# Editing an antibody against a bacterial nucleotidyltransferase domain

Our target is a bacterial polymerase beta nucleotidyltransferase domain-containing protein.

Target sequence: MQNINLLPFSDDVVKKLDNLVSVIRSSVTDCCKIVLFGSYARAEYKASSDFDILVLTETVVPREIRGELYSFFEENNSDLVFYTTEAFNDSQALLVRRIKKEGVLLWKG

Starting antibody Fv, numbered sequentially along each chain: VH: EVQLVESGGGLVKPGGSLKLSCAASGFEEGNYVDSWVRQTPEKRLEWVAMIDSGGTYIYYPDSVKGRFTISRDNAKNTLYLQMSSLRSEDTAMYYCARGELLNPDSYWGQGTLVTVSA VL: DIQMTQSPASQSASLGESVTITCLASQTISSALAWYQQKPGKSPQLLIYAASSLMDGVPSRFSGSGSGTKFSFKISSLQAEDFVSYYCQQYYRGSMTFGGGTKLEIK

A model of the two together, with the target as the first chain:
Amino acid sequence: MQNINLLPFSDDVVKKLDNLVSVIRSSVTDCCKIVLFGSYARAEYKASSDFDILVLTETVVPREIRGELYSFFEENNSDLVFYTTEAFNDSQALLVRRIKKEGVLLWKG
Amino acid sequence: EVQLVESGGGLVKPGGSLKLSCAASGFEEGNYVDSWVRQTPEKRLEWVAMIDSGGTYIYYPDSVKGRFTISRDNAKNTLYLQMSSLRSEDTAMYYCARGELLNPDSYWGQGTLVTVSA
Amino acid sequence: DIQMTQSPASQSASLGESVTITCLASQTISSALAWYQQKPGKSPQLLIYAASSLMDGVPSRFSGSGSGTKFSFKISSLQAEDFVSYYCQQYYRGSMTFGGGTKLEIK
Repeated sequence: MQNINLLPFSDDVVKKLDNLVSVIRSSVTDCCKIVLFGSYARAEYKASSDFDILVLTETVVPREIRGELYSFFEENNSDLVFYTTEAFNDSQALLVRRIKKEGVLLWKG
Repeated sequence: EVQLVESGGGLVKPGGSLKLSCAASGFEEGNYVDSWVRQTPEKRLEWVAMIDSGGTYIYYPDSVKGRFTISRDNAKNTLYLQMSSLRSEDTAMYYCARGELLNPDSYWGQGTLVTVSA
Repeated sequence: DIQMTQSPASQSASLGESVTITCLASQTISSALAWYQQKPGKSPQLLIYAASSLMDGVPSRFSGSGSGTKFSFKISSLQAEDFVSYYCQQYYRGSMTFGGGTKLEIK
């Protein structure tokens, strides 16, 4: 994860994020980008804070794969959001505008 | 084509202030890490400020902390460096630089010269 | 702060030879290391990131290796345009430190 090295996260945080990214990549074959947002991206996190992760893909991620990843992330106190790149770029949703402003790229295919 | 263009350099006396600007053009919308890097007359490269795309993570080395302030105006695609309490050792060519996705500073401007002399 | 010790400070070589430049980090930086080329009167140009990944358009005669604290940069089959300056840079966890540079001169 090259861009995260430009930010001053502890080794423990980087290790946790690397594990989450690895699980996404192993399950989602057409993943384009994985983006951190929320309190970690804003530098407002505490020890108890969840990771908020966006997965951008070329095509819609199948429901079964999304369900498995949601369950894994819930067990790891983390949240997932999926968008295709096209839907993300075209969206006017408040969440999407927030992510475009604050997001930190973790991985790109 | 992408471009970074620095401006605002010049001659200033010790203790003075100067504000540098860096205009970015041609870049896609994205999450960049922007920095100011200076090259001394001895050809040493020294990072002096870094700011993330959201303006949340801002860092300085000890040599300039408290004297330099990096900022950005995303609406104008412009990066700034406010320098104060300038010293002779701050004399350098000042580059703005942008880290693209997965890369450290892969785009550099041509630099603006700052000379601090009595 | 993470200190980068780059050696040698200068190196003479002939066309067609190979050279190796090293950088030592004062603590582990994993693979967060870049190599830059700087031609006289120009800004630095990124050649290699993540210790060993070549930027697009960089000739394959350039290569990098290493992780942790010790890193190497090699130019094989030196061309006339390669006799310029080179810098390593660490970019580990919100800091950036450059090595002192290596000036490569033609014999």

Every structure here, and every verdict on whether an edit helps binding, comes from computation rather than measurement.

## Around the target's N-terminus and Tyr40 loop

We begin with L:p.Ala50Leu, which ranks far worse than the starting design. (L: marks the light chain and H: the heavy; unprefixed residues belong to the target.) In CDR-L2, L:Ala50 only grazes Gln2, and with leucine the complex cannot be placed reliably. Perhaps the larger side chain lacks room.

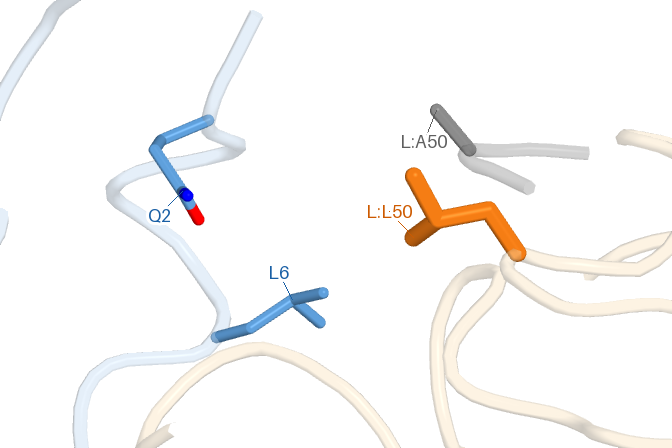
L:p.Ala50Leu near target Gln2 and Leu6, with the old side chain gray, the new one orange and target residues blue. The close-ups each come from a single predicted structure, whose polar contacts are dashed; the text goes by what most predictions agree on, which may be fewer bonds.

In round two, H:p.Asn103Arg, predicted affinity falls sharply. This CDR-H3 asparagine brushes Asn3 and Leu6, while arginine yields no dependable pose. Its length or charge may be unwelcome, but such faint contacts cannot tell us.

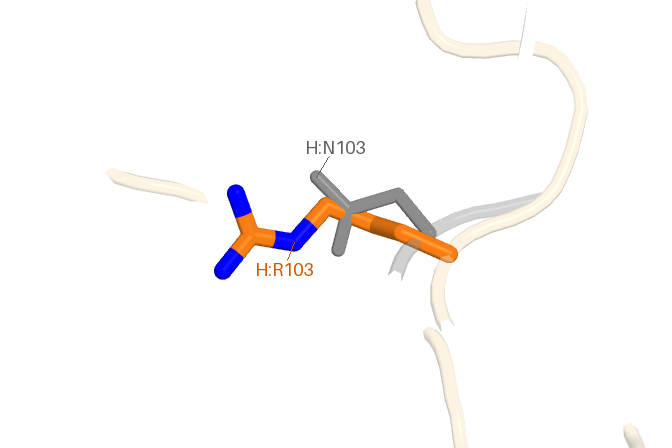
H:p.Asn103Arg overlaid on the earlier pose, with no target residue close enough to draw.

Next comes H:p.Tyr57Thr, and the modelled interaction gets much weaker. From CDR-H2, the tyrosine lies against Leu7, Pro8, Phe9 and Ala43 and hydrogen-bonds to the backbone of Tyr40. Threonine leaves the binding mode uncertain. It keeps a hydroxyl, but probably lacks the reach and broad ring needed to cover this nonpolar patch.

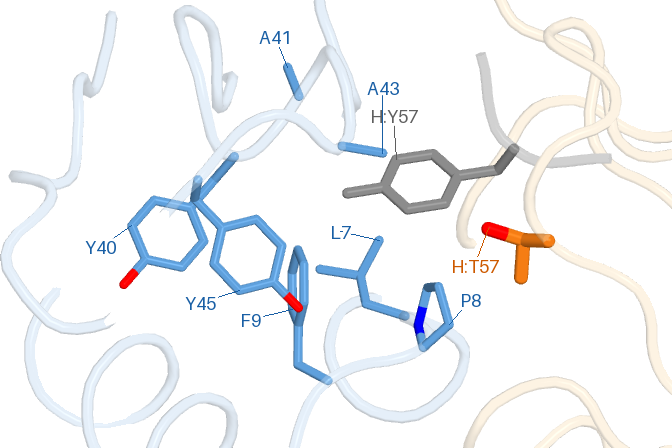
H:p.Tyr57Thr beside target Leu7, Pro8, Phe9, Tyr40 and Ala43.

H:p.Leu102Pro is predicted to be very harmful. The CDR-H3 leucine rests on Gln2 and Lys108, and its backbone hydrogen-bonds to Asn3. Proline gives no trustworthy pose. It is shorter, restricts the backbone and has no amide hydrogen, and any of these could matter.

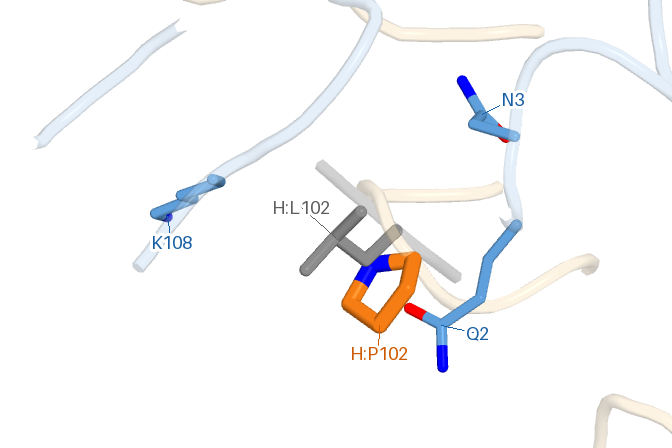
H:p.Leu102Pro near target Gln2, Asn3 and Lys108.

With H:p.Val33Glu, predicted affinity is far lower. H:Val33, in CDR-H1, sits against Leu6, and glutamate leaves the docking unresolved. A longer, charged side chain is presumably a poor neighbor for that leucine.

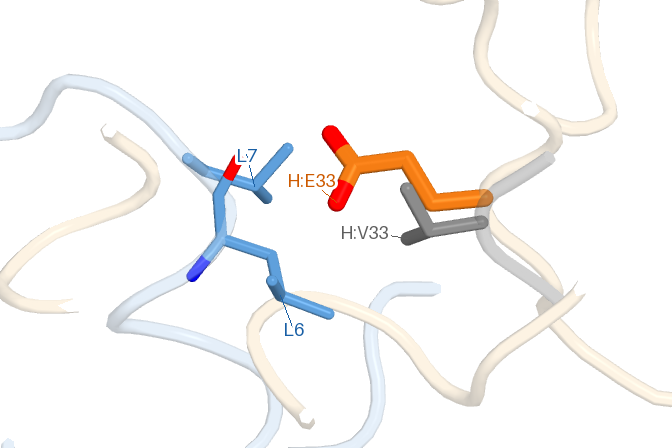
H:p.Val33Glu overlaid on the earlier pose, near target Leu6 and Leu7.

Round six, H:p.Leu102Asn, ranks worse. The leucine's contacts with Gln2, Asn3 and Lys108 again give way to an uncertain pose. Asparagine retains an ordinary backbone, so we can infer that the nonpolar side chain itself matters. Our working design is still the starting one.

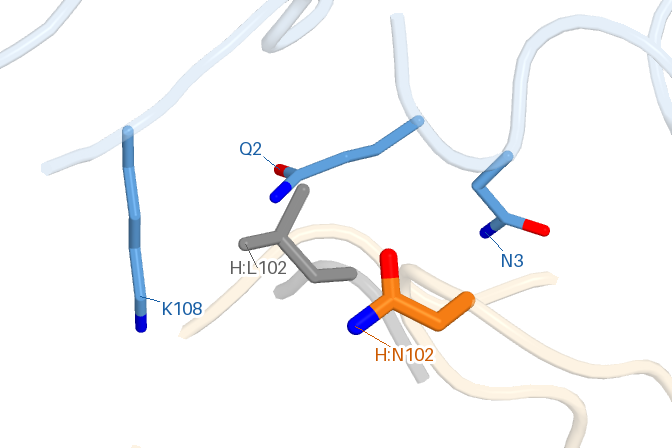
H:p.Leu102Asn near target Gln2, Asn3 and Lys108.

## The light chain beside Met1, Asn5 and Asp11

With L:p.Ser31Asp, predicted affinity rises, and this becomes the working design. The CDR-L1 serine has no consistent target contact, and aspartate only skims Met1 and Asn5. But the pose moves. H:Glu29 now lies against Lys101 and forms a salt bridge with it, and H:Asn31 makes a backbone-to-backbone hydrogen bond to the same lysine. Meanwhile, packing is lost between H:Val33 and Leu6, H:Thr56 and Arg42, and H:Tyr57 and Phe9. The benefit may therefore come from reseating the antibody as much as from the aspartate's own contacts.

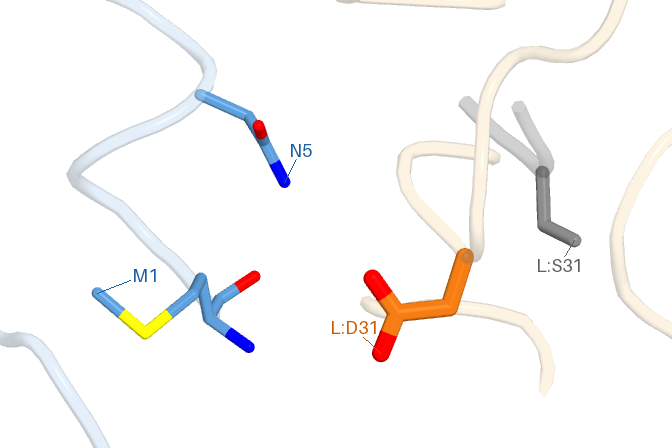
L:p.Ser31Asp beside target Met1 and Asn5.

On this background, L:p.Arg93Tyr ranks far worse. The CDR-L3 arginine packs against Asp11 and Val14, forms a salt bridge with Asp11, and hydrogen-bonds to Asn5 through the two backbones. Tyrosine keeps that backbone bond, lies against Phe9 and Val14, and even hydrogen-bonds to Asp11. What it cannot supply is positive charge, which suggests that a neutral hydrogen bond is a poor substitute for this salt bridge.

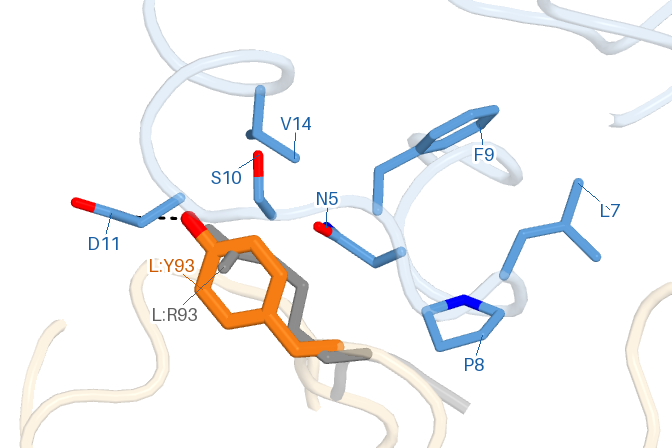
L:p.Arg93Tyr among target Asn5, Phe9, Asp11 and Val14.

## The heavy chain between Leu6 and Gly103

The modelled interaction gets far weaker with H:p.Leu102His. Notice that in the working design's shifted pose, this leucine lies against Val35, Lys100 and Gly103. Histidine produces no reliable complex. Its flat, polar ring probably suits this surface less well than an aliphatic side chain does.

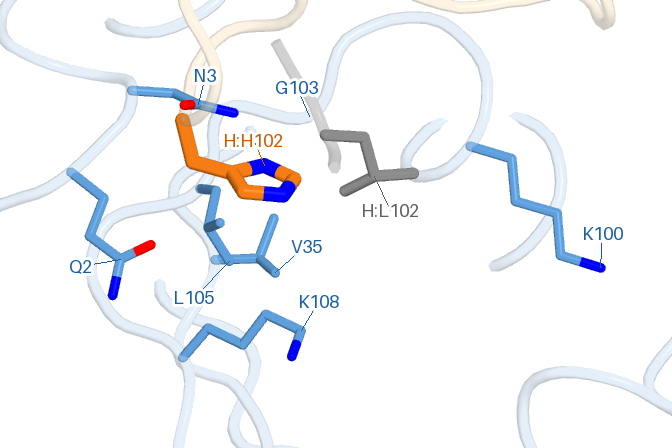
H:p.Leu102His overlaid on the earlier pose, near target Val35, Lys100 and Gly103.

In round ten, H:p.Asp52Phe, predicted affinity is lower. The CDR-H2 aspartate hardly reaches Leu7, whereas phenylalanine presses on Leu6, and the pose changes. H:Asn31 gains packing with Gly103, H:Val33 with Leu6, and H:Thr56 with Arg42. However, H:Glu29 and H:Asn31 lose their hold on Lys101. This partly reverses round seven, and supports the idea that engaging Lys101 is worth more than the extra packing.

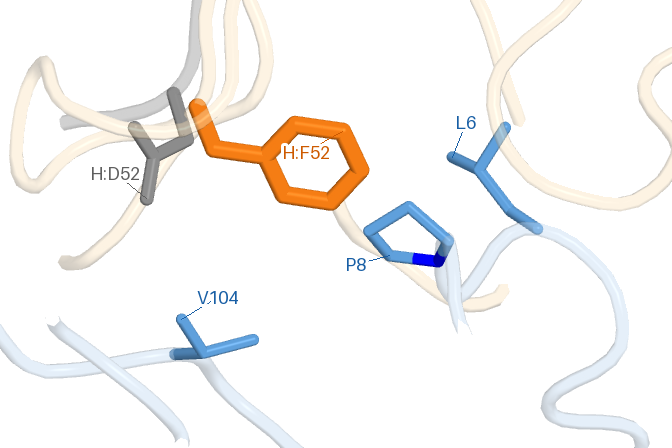
H:p.Asp52Phe near target Leu6, Pro8 and Val104, with the old binder overlaid on the new pose.

H:p.Leu102Ile is predicted to be harmless, ranking about level with the working design. Isoleucine keeps the packing on Val35, Lys100 and Gly103, reaches Ile99, and adds a backbone-to-backbone hydrogen bond with Gly103. These additions bring no clear gain, so leucine stays. Taken with proline, asparagine and histidine, this points to a preference for a sizeable, branched aliphatic side chain.

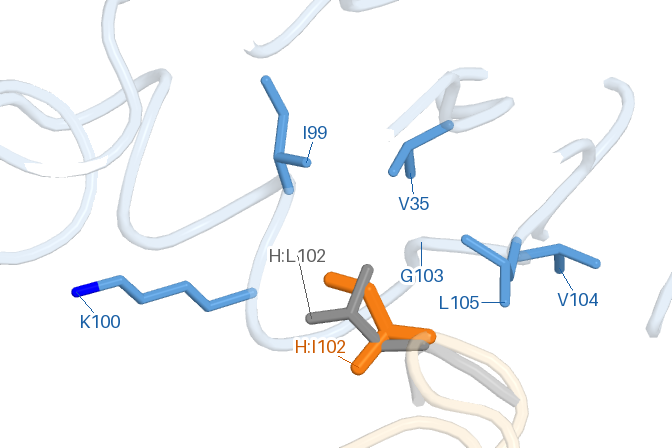
H:p.Leu102Ile among target Val35, Ile99, Lys100 and Gly103.

Then comes H:p.Gly99Asn, which ranks better and joins the working design. The CDR-H3 glycine makes no lasting contact, and asparagine just grazes Leu6. So light a touch hardly explains the result. Replacing a flexible glycine might steady the loop, but that is conjecture.

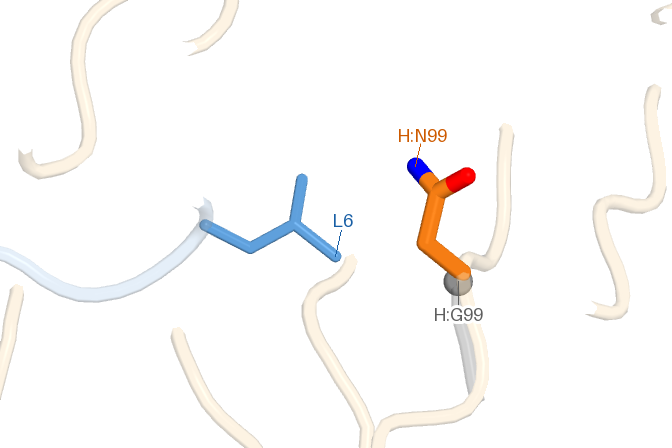
H:p.Gly99Asn beside target Leu6.

## The heavy-chain loops around Arg42 and Leu7

Predicted affinity is essentially unchanged by H:p.Gly54Thr. Glycine at this CDR-H2 position has no stable contact, while threonine leans on Arg42. A small contact with a flexible, charged side chain may simply be worth little, and the working design keeps glycine.

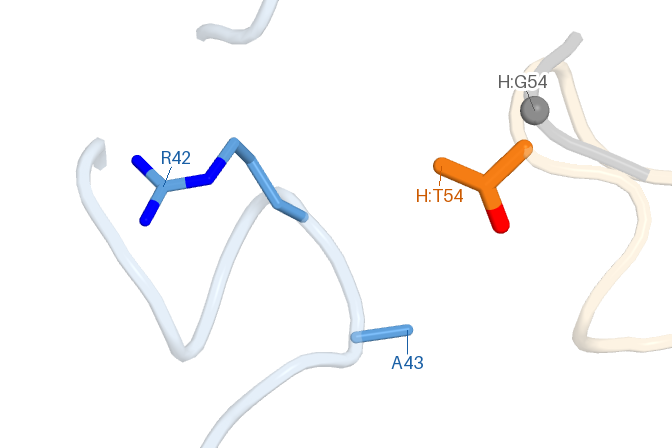
H:p.Gly54Thr near target Arg42 and Ala43.

With H:p.Val33Phe, predicted affinity falls. Valine now only brushes Leu6 and Leu7, whereas phenylalanine packs against Leu7. Elsewhere, H:Asn31 gains a hydrogen bond to the backbone of Gly103, and L:Gly94 a backbone-to-backbone bond with Leu6. These gains do not explain the decline. Since glutamate also fares poorly here, the position may favor a compact nonpolar residue.

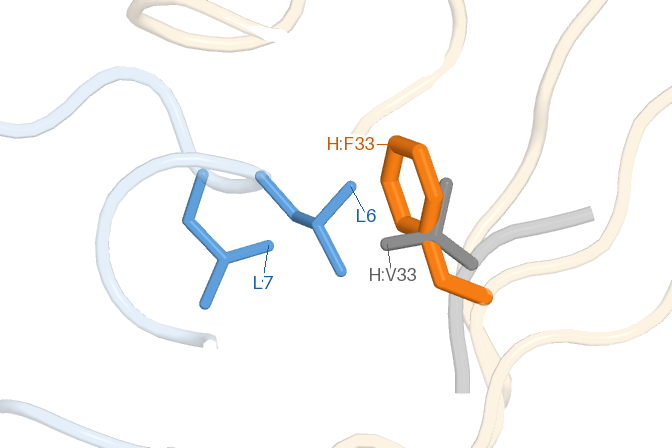
H:p.Val33Phe beside target Leu6 and Leu7.

H:p.Ser106Gln ranks about the same as the working design. Neither side chain at this CDR-H3 position keeps contact with the target, which may explain the indifference. H:Asn99 settles against Leu6, with no evident benefit, and serine stays.

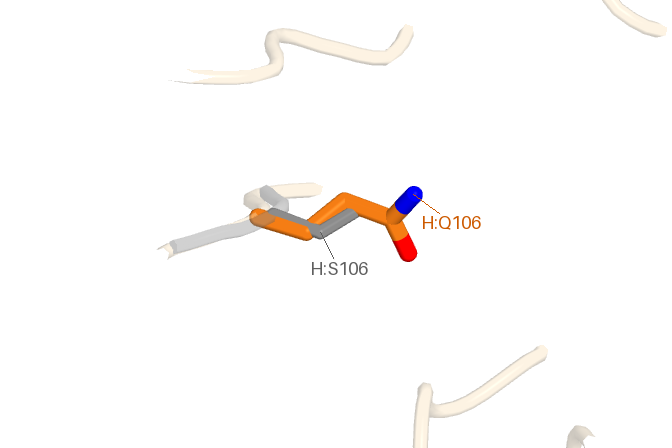
H:p.Ser106Gln, with no target residue close enough to draw.

## The whole interface

The best design overall comes from round twelve and carries L:p.Ser31Asp and H:p.Gly99Asn. It ranks far better than the start, and its interface is predicted with confidence.

Final sequence: VH: EVQLVESGGGLVKPGGSLKLSCAASGFEEGNYVDSWVRQTPEKRLEWVAMIDSGGTYIYYPDSVKGRFTISRDNAKNTLYLQMSSLRSEDTAMYYCARNELLNPDSYWGQGTLVTVSA VL: DIQMTQSPASQSASLGESVTITCLASQTISDALAWYQQKPGKSPQLLIYAASSLMDGVPSRFSGSGSGTKFSFKISSLQAEDFVSYYCQQYYRGSMTFGGGTKLEIK

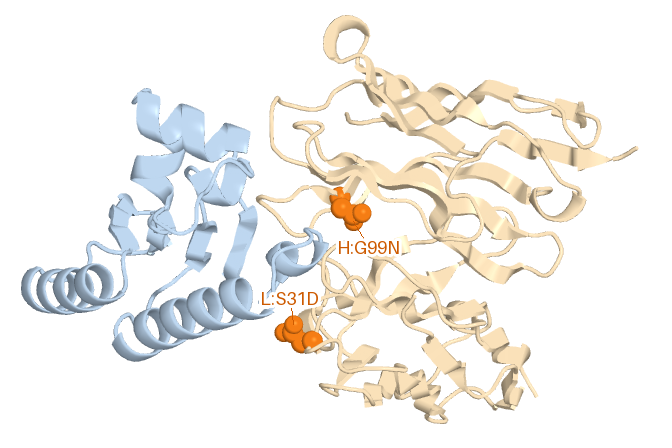
The final complex, with the target pale blue, the binder pale orange and the side chains that differ from the start shown as orange spheres.

So what does this target want? Along its N-terminal stretch, the predictions favor a positive charge at L:Arg93, paired with Asp11, and a broad aromatic side chain at H:Tyr57, covering Leu7, Pro8 and Ala43. They favor aspartate at light position 31, which in the final model hydrogen-bonds to the backbone of Met1. Around Lys101, they favor leucine or isoleucine at heavy position 102, and a pose that lets the acidic H:Glu29 and the backbone of H:Asn31 engage that lysine. Asparagine is preferred to glycine at heavy position 99.

Other residues support the modelled interface but remain untested. H:Leu101 lies against Leu6, Leu7 and Val104, H:Tyr59 against Pro8, and L:Tyr91 against Asn5 and Leu6, while L:Tyr92 hydrogen-bonds to Asp11.

The predictions argue against leucine at L:Ala50, arginine at H:Asn103, phenylalanine at H:Asp52, charge or bulk at H:Val33, and proline or polar residues at H:Leu102. They also discourage shrinking H:Tyr57 or giving up the charge of L:Arg93. Extra contacts alone do not reliably raise predicted affinity, so judge each edit by what it does to the whole pose.